Engineer: The target is an Imm27 family immunity protein from Rufibacter sediminis: MRSLYKISLSGRMKLKKEEKELIGHWRVDGMLMKLDDVSQRIKELTESHLLKIATDESGWKVLYKDQEDGRFWELVYSESQMHGGGAPTLVHLSEAEAKESYMVVS

The starting nanobody, numbered sequentially along its chain: QVQLVESGGGLVQPGGSLRLSCAASRSIPRFLLMGWYRQAPGKERESVASHFISGSTYYADSVKGRFTISRDNAKNTVYLQMNSLKPEDTAVYYCTTLEPFRWDPSWGQGTQVTVSS

Analyst: All structures and outcomes here come from computer prediction, not measurement.

Engineer: What do you predict for target engagement with Leu33Phe/Ser54Tyr?

Analyst: Probably weaker engagement. In CDR1, Phe33 meets the target's Trp26 as leucine does. In CDR2, Tyr54 reaches the target's Ser78, Glu79, Gln81 and Gly85, but gives up serine's hydrogen bond to the Gly84 backbone. The binder's Ser47 also loses packing against the target's Leu32 and Met33. The added bulk may disturb the fit, so the starting design remains the current lead.

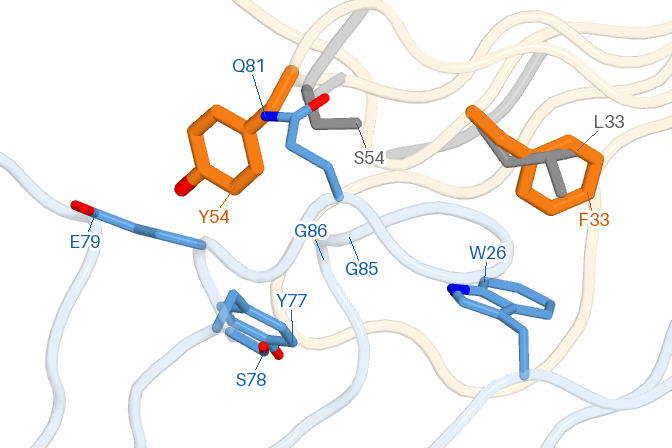
Ser54Tyr and Leu33Phe, old side chains gray and new ones orange, with target residues including Trp26, Glu79 and Gln81 in blue. The close-ups each come from a single predicted structure, whose polar contacts are dashed; some don't hold up in repeat predictions, and the text doesn't count them.

Engineer: Could Phe52Arg/Phe101Tyr weaken the interaction?

Analyst: Yes, likely by a lot, and no reliable complex emerges. Phe52 normally lies against the target's Trp26, Met33 and Gly84. Phe101, in CDR3, nestles among the target's Gly59, Trp60, Lys61, Val62, Leu75 and Tyr77. Adding a charge or a hydroxyl to these largely nonpolar sites could be costly.

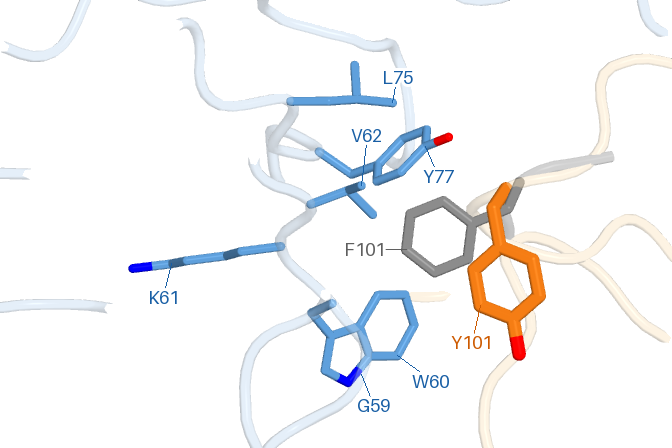
Phe101Tyr with the target's Trp60, Val62, Leu75 and Tyr77.

Engineer: Consider Leu32Phe/Ser56Pro. Does it raise, lower or preserve binding?

Analyst: It lowers predicted binding sharply, leaving the placement uncertain. The binder's Leu32 normally fits against the target's Trp60, Tyr77 and Gly86, where a ring may be too large. Proline also removes the hydroxyl of Ser56, a residue hydrogen-bonded to the target's Gly84 backbone. Either could be responsible.

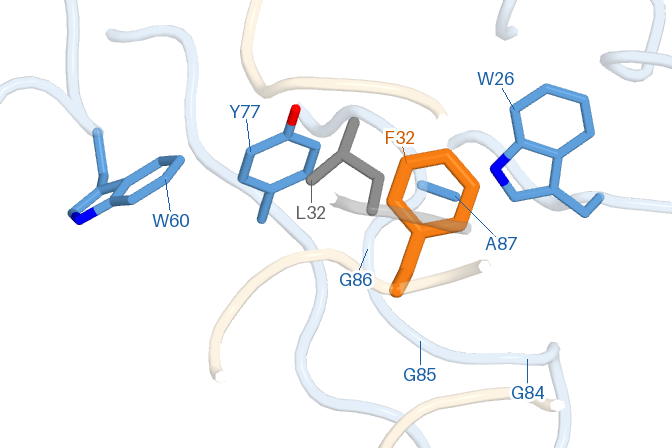
Leu32Phe with the target's Trp60, Tyr77 and Gly86.

Engineer: What does Leu32Pro/Phe101Met do to affinity?

Analyst: Predicted affinity falls steeply, with no trustworthy binding mode. Both original residues touch the target's Trp60 and Tyr77. Proline constrains CDR1 and methionine lacks a flat ring, so this mutant may undermine that aromatic patch from both sides.

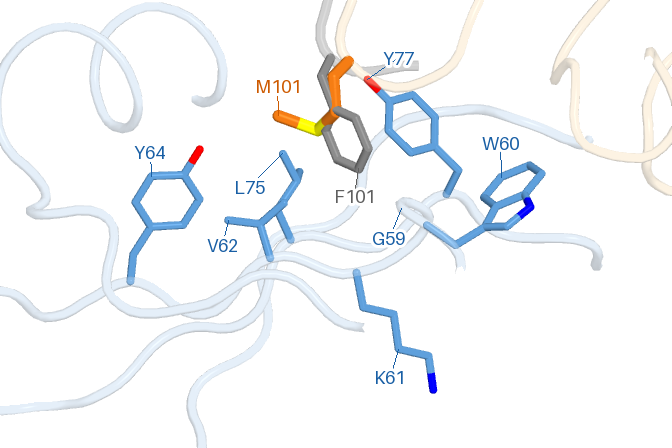
Phe101Met with the target's Trp60, Val62, Leu75 and Tyr77.

Engineer: If we introduce Tyr58Trp/Pro105Phe, what happens to binding?

Analyst: Predicted binding increases, and this mutant becomes the current lead. Trp58 in CDR2 keeps tyrosine's contacts with the target's Val28 and Met33, using a broader ring. Pro105 in CDR3 has no consistent partner, whereas Phe105 reaches the target's Trp26. The binder's Leu98 also picks up the target's Leu35. Burying more nonpolar surface plausibly helps, though the credit can't be divided.

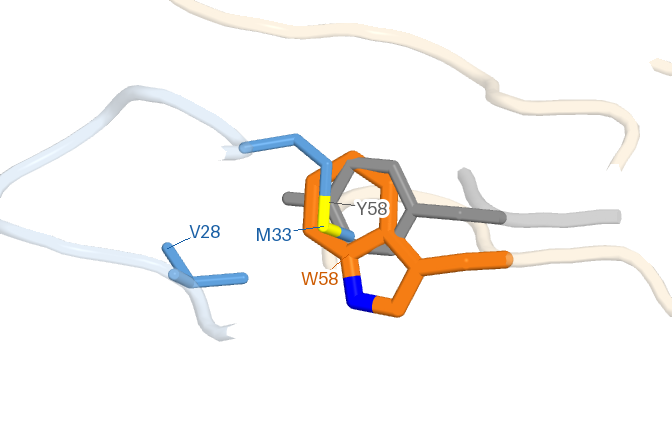
Tyr58Trp with the target's Val28 and Met33.

Engineer: Say we add Leu33Ile/Ser54Gly to that. Gain, loss or no real change?

Analyst: A large predicted loss. Ile33 still touches the target's Trp26. Gly54 keeps a backbone hydrogen bond to the target's Gln81, but loses serine's packing there and its bond to Gly84. The binder's Leu98 leaves the target's Leu35, although framework Tyr37 gains contacts. The missing hydroxyl is a possible cause.

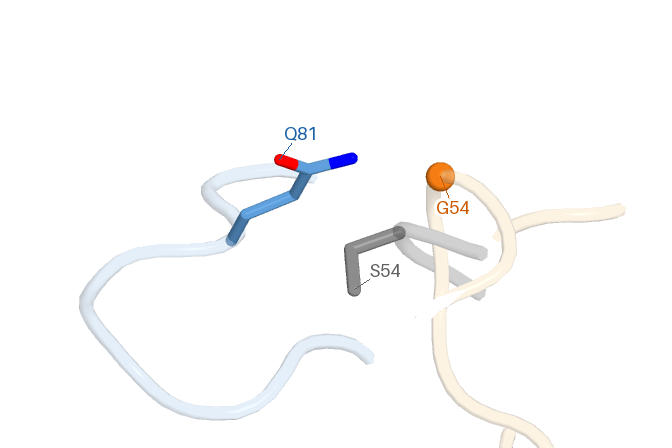
Ser54Gly beside the target's Gln81, with the old binder laid onto the new pose.

Engineer: How should Ser56Asn/Phe105Leu affect engagement?

Analyst: Probably weaker engagement. Ser56 only grazes the target in the current lead, while Asn56 packs against its Gln81 and hydrogen-bonds to that backbone. But Leu105 loses the ring's hold on the target's Trp26, and the binder's Leu98 and Pro100 lose Leu35 and Tyr77, respectively. The new polar contact apparently can't offset the looser CDR3.

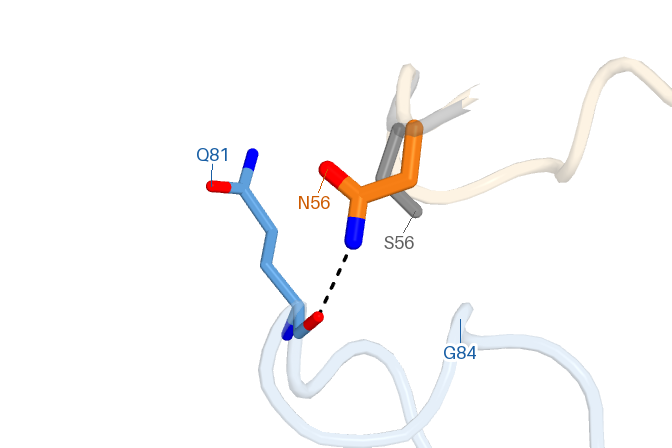
Ser56Asn with the target's Gln81 and Gly84.

Engineer: Could Arg30Leu/Phe101Ser weaken the interaction?

Analyst: Yes, it likely weakens it greatly, and no dependable pose is found. Arg30 in CDR1 normally rests on the target's Trp60. Serine is far too small to fill Phe101's site, which seems the bigger problem, though the replacements aren't separated.

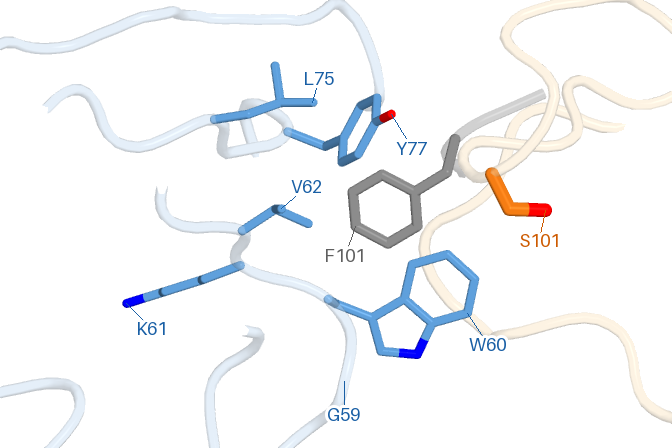
Phe101Ser with the target's Trp60, Val62, Leu75 and Tyr77.

Engineer: Does Pro100Ile/Trp103Leu raise, lower or preserve binding?

Analyst: It lowers computed binding considerably. Ile100 retains proline's contacts with the target's Trp60 and Tyr77. Trp103 spans the target's Leu35, Pro88 and the helix residues Ile42 and Lys43; leucine gains Tyr77 but drops Leu35 and Ile42. The binder's Phe101 also loses the target's Leu75. A smaller side chain and a less rigid loop may both unsettle CDR3.

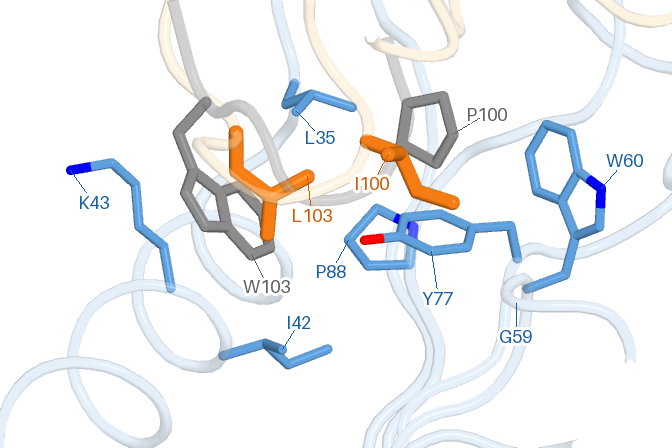
Trp103Leu and Pro100Ile with the target's Leu35, Ile42, Lys43, Trp60, Tyr77 and Pro88.

Engineer: What does Leu33Val/Phe101Ser do to affinity?

Analyst: Expected affinity drops heavily, and the binder has no convincing placement. Valine shortens a side chain that meets the target's Trp26. Since Phe101Ser now gives this result with different partners, the missing ring is the stronger suspect.

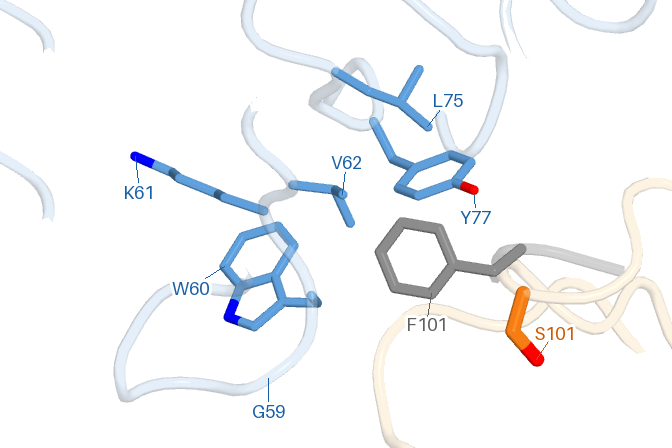
Phe101Ser with the target's Gly59, Trp60, Lys61, Val62, Leu75 and Tyr77.

Engineer: What happens to binding with Ser54Gly/Phe101His?

Analyst: Predicted binding decreases greatly. His101 stays in the site and adds hydrogen bonds to the target's Gly59 and Tyr77, but loses Lys61 and Leu75. Gly54 again loses the bond to the target's Gly84. A polar ring may be a poor substitute for hydrophobic packing, although the glycine could explain the drop too.

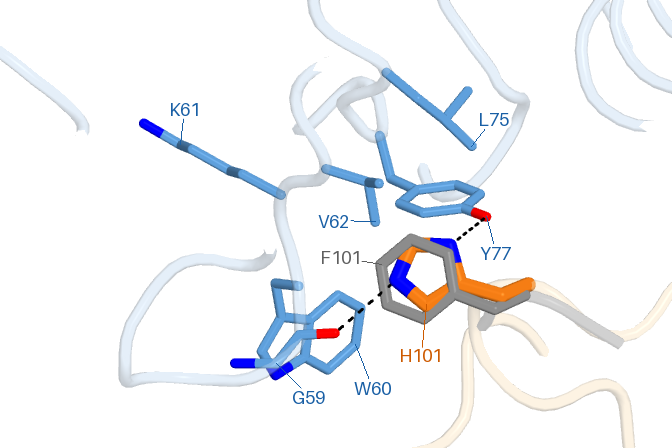
Phe101His with the target's Gly59, Trp60, Leu75 and Tyr77.

Engineer: Say we make Ile53Tyr/Ser54Thr. Gain, loss or no real change?

Analyst: A large modelled loss, and the binder shifts. Tyr53 keeps isoleucine's contact with the target's Trp60 but loses Gly85. Thr54 bonds to the target's Glu79 instead of Gln81 and Gly84. The binder's Leu33 leaves Trp26, and its Ser47 loses a backbone bond to the target's Met31. This part of CDR2 may have little room for extra bulk.

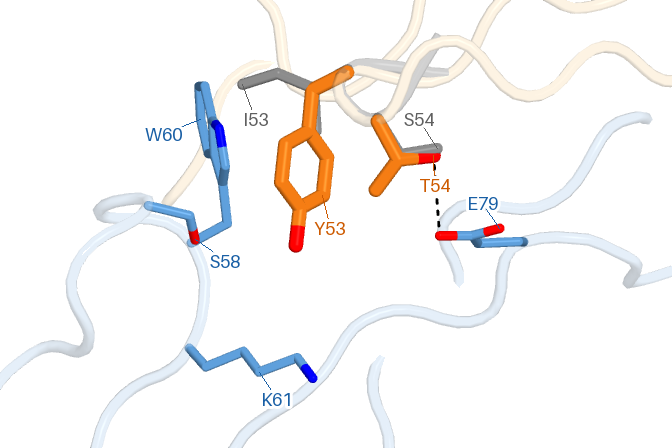
Ile53Tyr and Ser54Thr with the target's Trp60 and Glu79, the old binder laid onto the new pose.

Engineer: What do you predict for Ser54Gly/Phe105Glu?

Analyst: Probably much weaker engagement. Gly54 merely brushes the target's Gln81, without serine's hydrogen bonds. Glu105 abandons the target's Trp26 and hardly reaches Met33, while the binder's Leu98 loses Leu35. A carboxylate seems ill suited to that nonpolar surface, but the glycine may share the blame.

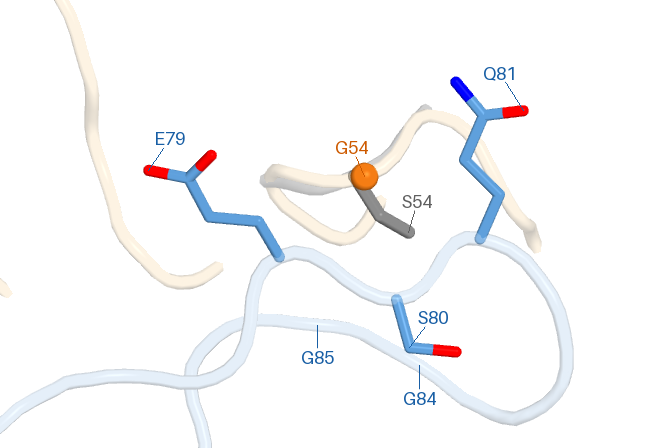
Ser54Gly with the target's Gln81, Gly84 and Gly85.

Engineer: Could Ile53Asp/Phe101Ile weaken the interaction?

Analyst: Yes, likely severely, with no credible docking. Aspartate puts a charge where Ile53 covers the target's Trp60 and Gly85. Ile101 stays hydrophobic, but its branched shape may not reproduce the ring's fit.

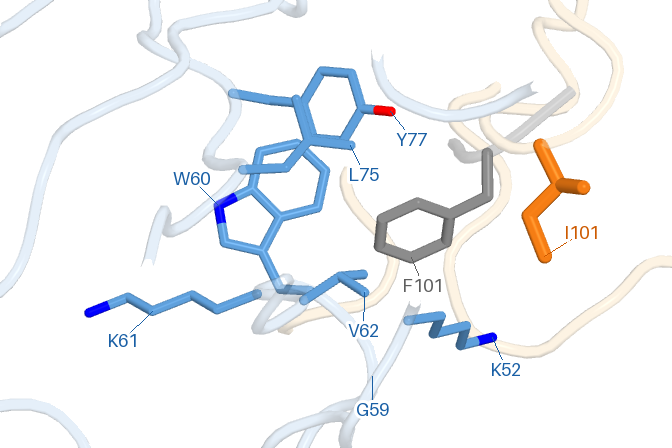
Phe101Ile with the target's Trp60, Val62, Leu75 and Tyr77.

Engineer: Consider Ile53Arg/Leu98Lys. Does it raise, lower or preserve binding?

Analyst: It lowers predicted binding sharply, and the pose is unresolved. Ile53 normally contacts the target's Trp60 and Gly85, and Leu98 its Trp26 and Leu35. Both become long, charged residues, which are probably costly to bury there.

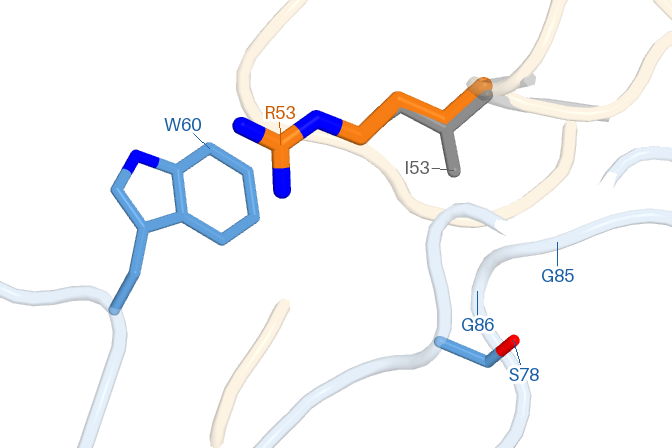
Ile53Arg with the target's Trp60 and Gly85, the mutant laid onto the earlier design's pose.

Engineer: What does Pro29Ser/Leu33Ile do to affinity?

Analyst: It raises predicted affinity, making this the current lead. Pro29 only skims the target's Trp60, Ser29 has no lasting contact, and Ile33 keeps Trp26. The binder's Arg30 gains a hydrogen bond to the target's Gly59 backbone, while Leu98 loses Trp26 and Pro100 loses Tyr77. Removing proline may let CDR1 settle, but the contacts don't clearly explain the gain. Ile33's presence here also points to Gly54 as the trouble in Leu33Ile/Ser54Gly.

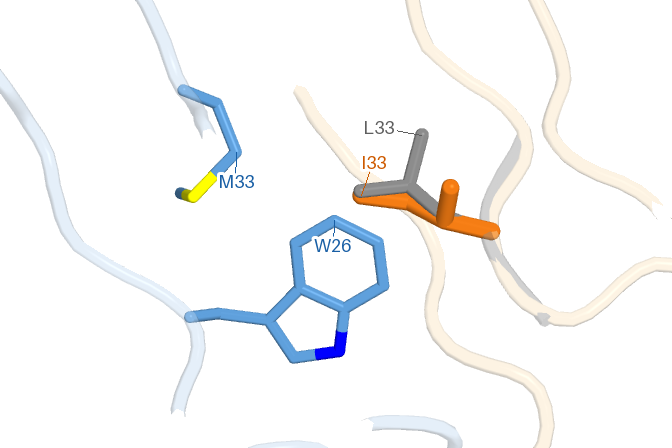
Leu33Ile with the target's Trp26 and Met33.

Engineer: Which design comes out best overall?

Analyst: The one carrying Pro29Ser/Leu33Ile/Tyr58Trp/Pro105Phe, with a confidently modelled interface and much better predicted binding than the start: QVQLVESGGGLVQPGGSLRLSCAASRSISRFLIMGWYRQAPGKERESVASHFISGSTWYADSVKGRFTISRDNAKNTVYLQMNSLKPEDTAVYYCTTLEPFRWDFSWGQGTQVTVSS

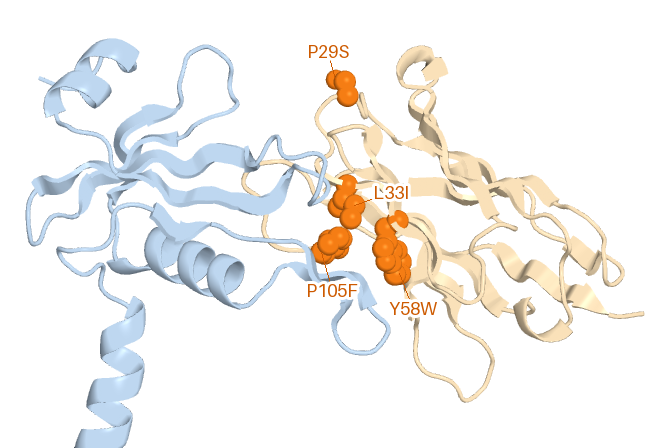
The final complex, target pale blue and binder pale orange, with side chains that differ from the start as orange spheres.

Engineer: So what does this target want from a binder?

Analyst: The predictions favor broad hydrophobic coverage, with the caveat that every replacement comes paired with another. In CDR3, they favor Phe101 in the site around the target's Trp60, Val62, Leu75 and Tyr77, and Trp103 across its Leu35, Ile42, Lys43 and Pro88. The target's Trp26, Val28 and Met33 suit the binder's aromatic Phe52, Trp58 and Phe105, with aliphatic Ile33 alongside. The binder's Leu32 and Ile53 supply medium-sized nonpolar side chains by the target's Tyr77 and Trp60, respectively.

Hydrogen bonds to the target's backbone complete the modelled fit: Arg30 to Gly59, Ser54 to Gly84, and framework Tyr37 and Ser47 to the Met31–Met33 stretch. The predictions argue against replacing the binder's Phe101 or Ser54, shrinking its Trp103 or Phe105, or putting charges at positions 52, 53, 98 and 105.